Client: My target is a putative pterin-4-alpha-carbinolamine dehydratase from Legionella pneumophila: MTSDLSSKHCESCEGIGAALNSEQIKNLLPQLNTKWEVTEDNRIIKRAFSFKNFYETMAFVNAIAWIANIENHHPDLEVGYNYCRVHFMTHALNGLTHNDFICAAKIDKLLVD

The starting minibinder is: SQREKIKKILEETRKIIDELAEEEKEIFDGDPKLKGLFELLQNNLVILEEMFKNGMDENSKFTKKIIKVLQEMLESVIEKAEKKKNQ

Here is the predicted structure of the unmutated complex.
């Protein structure tokens, strides 16, 4: 992949203007792990992660918190003792932006190589 | 052994984090974002220490990645604190 989403940084929502349209989403989604899904209304991307135990789950959640705080762009999370469901949306635009995909790509990289 | 290597990383990280907490307290207190990042680093170390005590799988890809994340967090906090000192 010549353009690496995980190497980019999130921008302020005020500079973005509008949520991504369906064509833009179709071009960005393949750049993420295949387990990321887009909701039917094109407003959320989501992926579920599973772990051996609660310690691993919380280590992952803590790493997500780190990424979100660095990028000033935060997901919604559902956390259980061995799973974490990650949802990204740009609330200010009630839809998806490049920021959602950038953060998703950074999360994908936590578990690779 | 990999278990001894991980133990050494956790012990050295604990020492550095404890020193940062004491020596850079004013830097952290003056920068809420940096303080929050430092607290995440502290929490990540606690989690990994508990994993280590409770039968960590030293050879798993997850363990290797999360140890790398701890080290990256530490480097980032040190760098950010150093930049703050030079302002």
């Amino acid at each position: 992949m010549t353009s690496d989403l995980s190497s980019k940084h999130c921008e302020s929502c005020e500079g973005i203007g509008a949520a991504l349209n369906s064509e833009q989403i179709k071009n960005l989604l393949p750049q993420l792990n295949t387990k990321w899904e887009v909701t039917e209304d094109n407003r959320i991307i989501k992926r579920a992660f599973s772990f051996k135990n609660f310690y691993e789950t919380m280590a992952f959640v803590n790493a997500i918190a780190w990424i979100a705080n660095i990028e000033n762009h935060h997901p919604d999370l559902e956390v259980g003792y061995n799973y974490c469901r990650v949802h990204f949306m740009t609330h200010a635009l009630n839809g998806l932006t490049h920021n959602d995909f950038i953060c998703a790509a950074k999360i994908d990289k936590l578990l690779v190589d | 052994s990999q278990r001894e290597k991980i133990k050494k990383i956790l012990e050295e990280t604990r020492k550095i984090i404890d020193e940062l907490a004491e020596e850079e307290k004013e830097i952290f207190d003056g920068d809420p974002k940096l303080k929050g990042l430092f607290e995440l680093l502290q929490n990540n170390l606690v989690i990994l220490e508990e994993m280590f005590k409770n039968g960590m799988d030293e050879n798993s890809k997850f363990t290797k990645k999360i140890i790398k994340v701890l080290q990256e967090m530490l480097e980032s906090v040190i760098e950010k604190a150093e930049k703050k000192k030079n302002q």

Where does it sit?

Consultant: Its second and third helices cover a largely helical site, running from the target's Y55 across A59 and N62 to W66 and I70, with F51 and L111 alongside. Every structure and outcome here is a computed prediction, and none comes from an assay.

Client: The first round is F62→N. The binder's phenylalanine lies against the target's F51, E56 and L111.

Consultant: Predicted binding is reduced. The asparagine hydrogen-bonds to target E56 but leaves F51 and L111, and a polar bond probably cannot replace that hydrophobic cover.

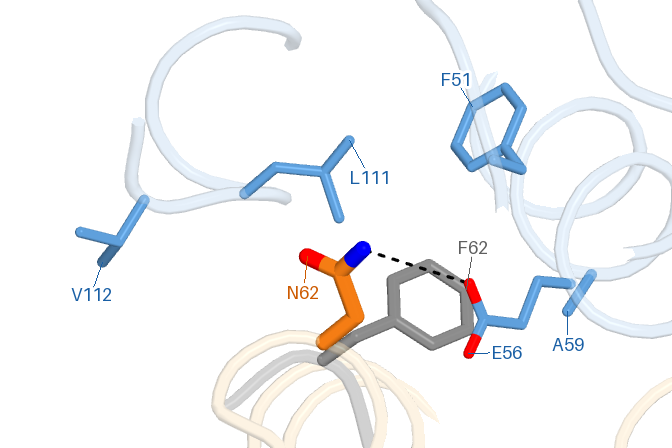
F62→N, old side chain gray and new orange, with target F51, E56 and L111 in blue. Dashes in these pictures mark polar contacts in a single prediction; some don't hold up in repeat predictions, and the text doesn't count them.

Client: What about K65→R? The lysine touches target V112 and D113, hydrogen-bonding to the V112 backbone.

Consultant: That leaves predicted binding unchanged. Arginine bonds to the backbone of target K109 and L110 and rests along L110 to V112, apparently an even trade. The start remains the running best.

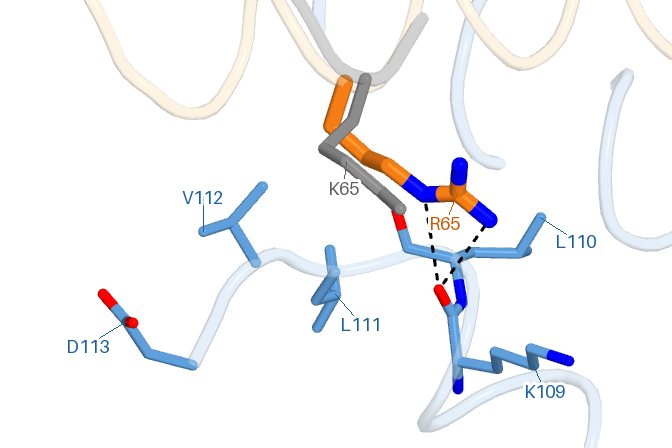
K65→R beside target K109 to D113.

Client: And I47→L/K80→I? I47 meets target M58, A59 and N62, while K80 only grazes target I70.

Consultant: The pair scores about the same and is dropped. Leucine reaches target Y55 instead of N62, keeping M58 and A59, and I80 finds no lasting contact. Similar bulk at 47 may simply pack similarly.

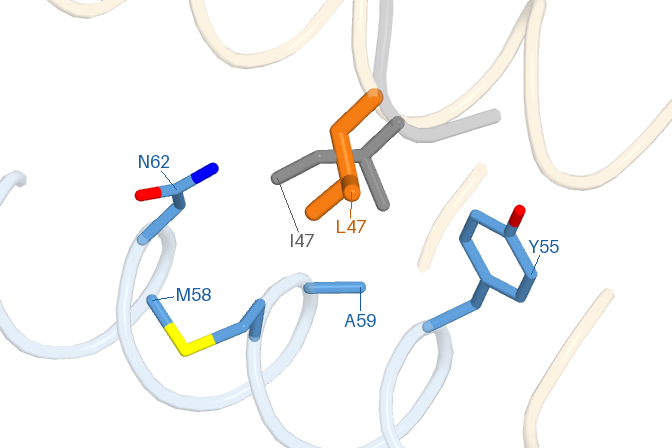
I47→L with target Y55, M58, A59 and N62.

Client: Next is L40→Y. The leucine sits against target A65, W66 and N69, and its backbone bonds to target N62.

Consultant: Predicted binding is greatly reduced. Tyrosine hydrogen-bonds to target N62 and keeps A65 and W66 but loses N69. Further along, the binder's I47 leaves target A59. The ring is probably too bulky here and disturbs how the helix sits.

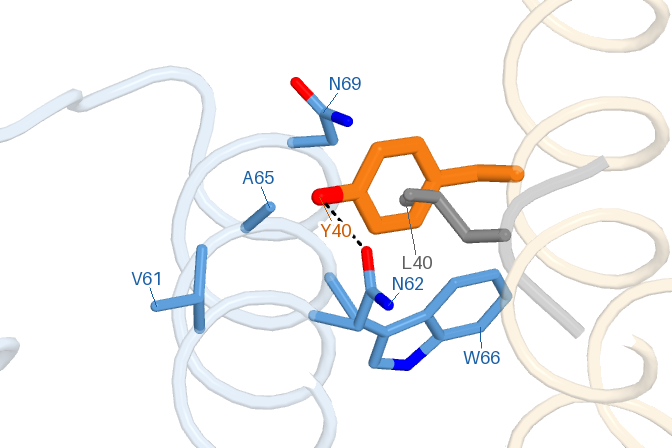
L40→Y with target N62, A65, W66 and N69.

Client: How does L40→N do, replacing that same leucine?

Consultant: It is level by the score, so leucine stays. Asparagine keeps target A65 and W66, and hydrogen-bonds to N69 and the backbone of N62 and W66. Polarity seems tolerable in a compact side chain that finds partners.

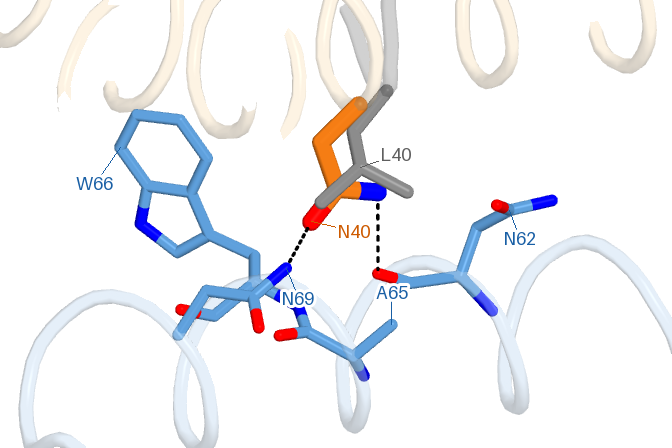
L40→N with target N62, A65, W66 and N69.

Client: Then M51→W, where methionine touches target Y55?

Consultant: Predicted binding is improved, and this becomes the running best. Tryptophan spans target Y55, E56 and A59, and the binder's V69 now meets target A63. The broad ring likely buries enough surface to outweigh contacts lost elsewhere on the second helix.

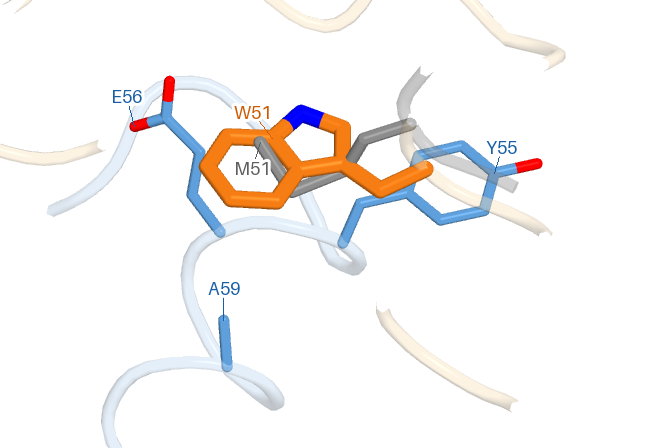
M51→W with target Y55, E56 and A59.

Client: On that design, what of N44→T/F62→T? N44 touches target N62, and F62 contacts target F51, E56, F60 and L111.

Consultant: The pair is inferior by the score. T44 hydrogen-bonds to target N62, while T62 retains only target E56. Losing the ring is the likely cause, given the first round, though the two swaps are not separated.

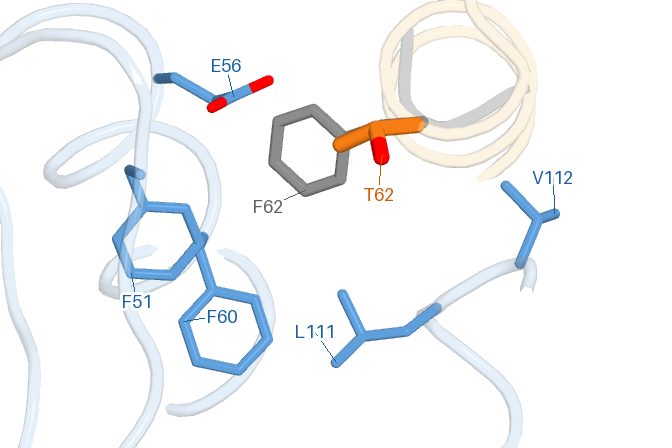
F62→T with target F51, E56, F60 and L111.

Client: And I47→V? The isoleucine now rests only on target M58.

Consultant: Predicted binding is slightly improved, and valine is carried forward. It touches both M58 and A59 on the target, so the shorter side chain may fit more easily next to the binder's W51.

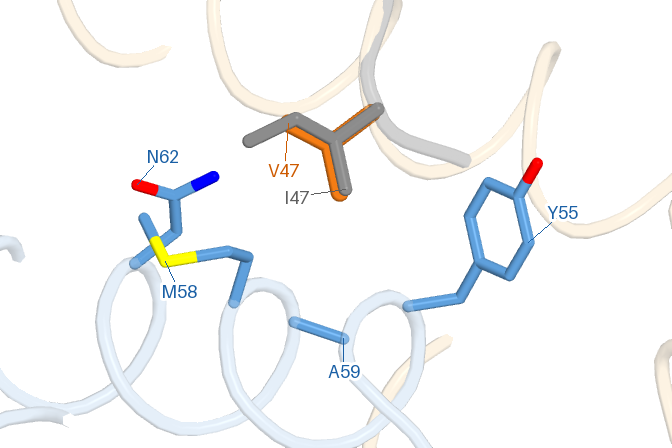
I47→V with target Y55, M58, A59 and N62.

Client: What happens with M73→I? The methionine lies on target W66.

Consultant: This swap reduces predicted binding. Isoleucine still touches W66, but the binder's V77 loses that ring and its L37 loses target I70. A stiffer, branched side chain perhaps unsettles the surrounding packing.

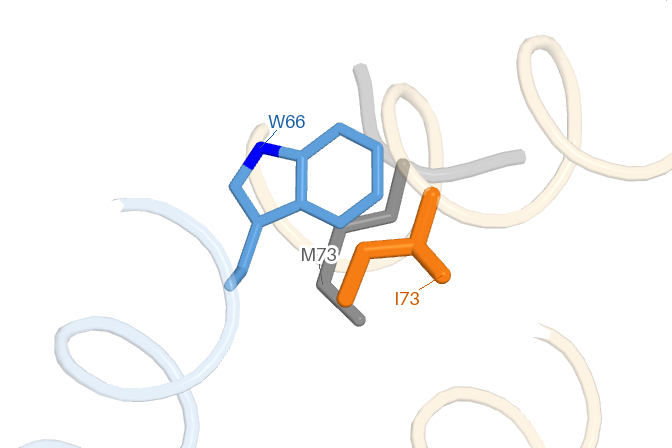
M73→I beside target W66.

Client: How about L40→I? Leucine currently contacts target A65 and W66.

Consultant: It is slightly superior by the score and joins the running best. Isoleucine keeps both and adds target N69, although the binder's W51 loses target A59. A different shape at the same size seems to suit this spot.

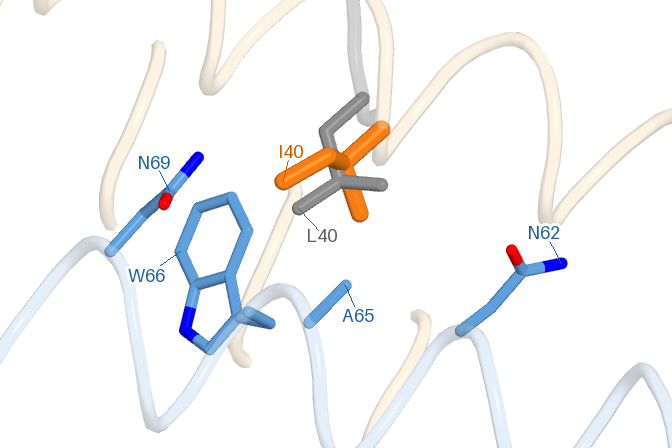
L40→I with target A65, W66 and N69.

Client: Then V47→I, with valine sitting on target M58 and A59?

Consultant: Predicted binding is reduced, so valine stays. Isoleucine keeps those contacts and adds target N62, but the binder's N44 loses its contact there. Crowding is plausible, and agrees with the earlier preference for valine.

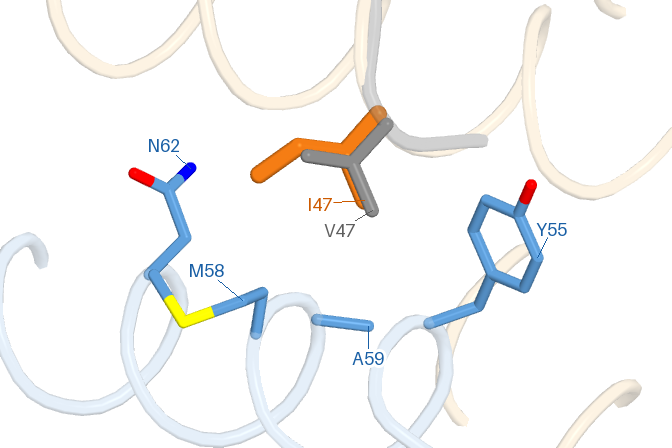
V47→I with target M58, A59 and N62.

Client: And E50→V? The glutamate only brushes target Y55.

Consultant: By the score, it is inferior. Valine settles against Y55, but the binder's N54 loses its hydrogen bond to that tyrosine. The lost bond, or valine's poorer fit to a helix, may outweigh the added packing.

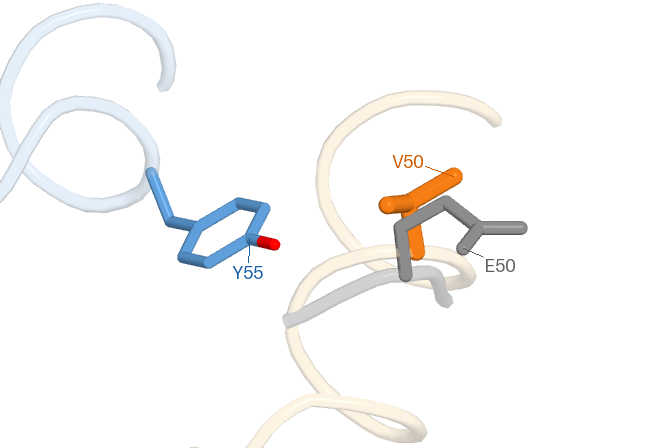
E50→V beside target Y55.

Client: What does I66→V do? The binder's isoleucine touches target A59.

Consultant: Predicted binding is unchanged, and isoleucine is retained. Valine reaches A59 too, so the extra carbon appears to matter little.

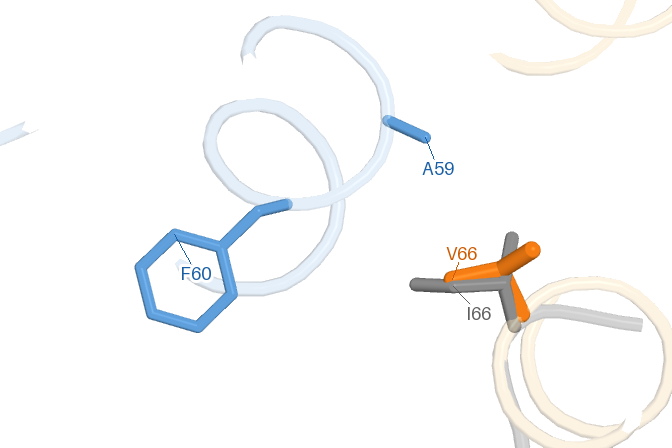
I66→V with target A59 and F60.

Client: Now N44→Q/K65→R. N44 rests on target N62, and K65 makes only glancing contact with target K109, L110 and V112.

Consultant: Together they improve predicted binding, and both enter the running best. Q44 lies against target A59 and N62, hydrogen-bonding to N62 and the A59 backbone. R65 touches target V112 and bonds to its backbone. Longer reach may help at either position. Arginine alone is neutral on the starting design, but the background differs, so neither swap can take sole credit.

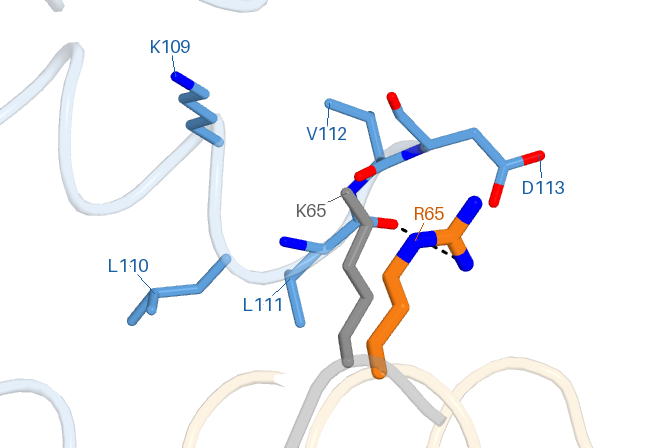
K65→R with target K109, L110 and V112.

Client: And Q2→L/S76→T? Q2 has no stable contact with the target, while S76 touches target W66.

Consultant: They leave predicted binding unchanged and are not kept. L2 makes no lasting contact either, and T76 stays on W66, so probably too little changes to matter.

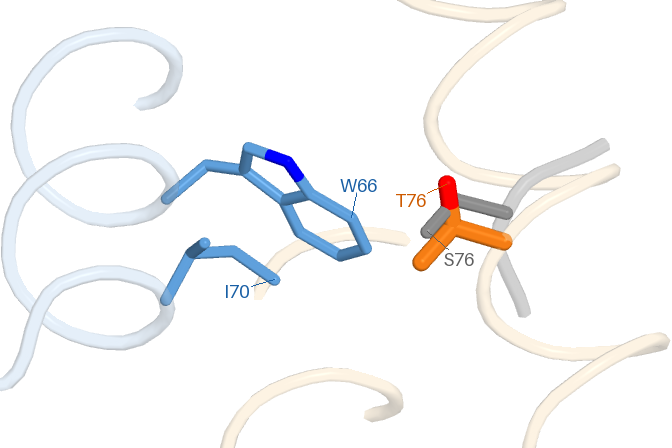
S76→T with target W66 and I70.

Client: Which design is best overall?

Consultant: The one carrying L40→I/N44→Q/I47→V/M51→W/K65→R. It is far superior to the start by the score, and its interface is predicted with confidence.

Its sequence is: SQREKIKKILEETRKIIDELAEEEKEIFDGDPKLKGLFEILQNQLVVLEEWFKNGMDENSKFTKRIIKVLQEMLESVIEKAEKKKNQ

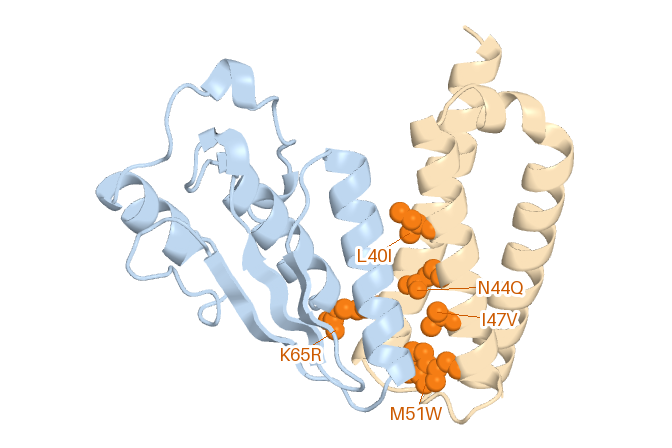
The final complex, target pale blue and binder pale orange, with side chains that differ from the start as orange spheres.

Client: So what does this target want from a binder?

Consultant: The predictions favor aromatic rings at two binder positions: tryptophan at 51, over the target's Y55 and E56, and phenylalanine at 62, against its F51, F60 and L111. They favor compact hydrophobic side chains along the second helix, with isoleucine at 40 facing target A65, W66 and N69, and valine at 47 facing target M58 and A59. The binder's L37, M73, S76 and V77 complete the cover of target W66, and either isoleucine or valine serves at binder position 66.

Among polar side chains, they favor glutamine at 44 and arginine at 65 as a pair, both reaching the target's backbone. In the best model, the binder's N54 also hydrogen-bonds to target Y55, and its D57 forms a salt bridge with target K52.

On the binder, they argue against small polar residues at 62, isoleucine at 73, valine at 50, isoleucine at 47 once W51 is present, and above all a bulky tyrosine at 40.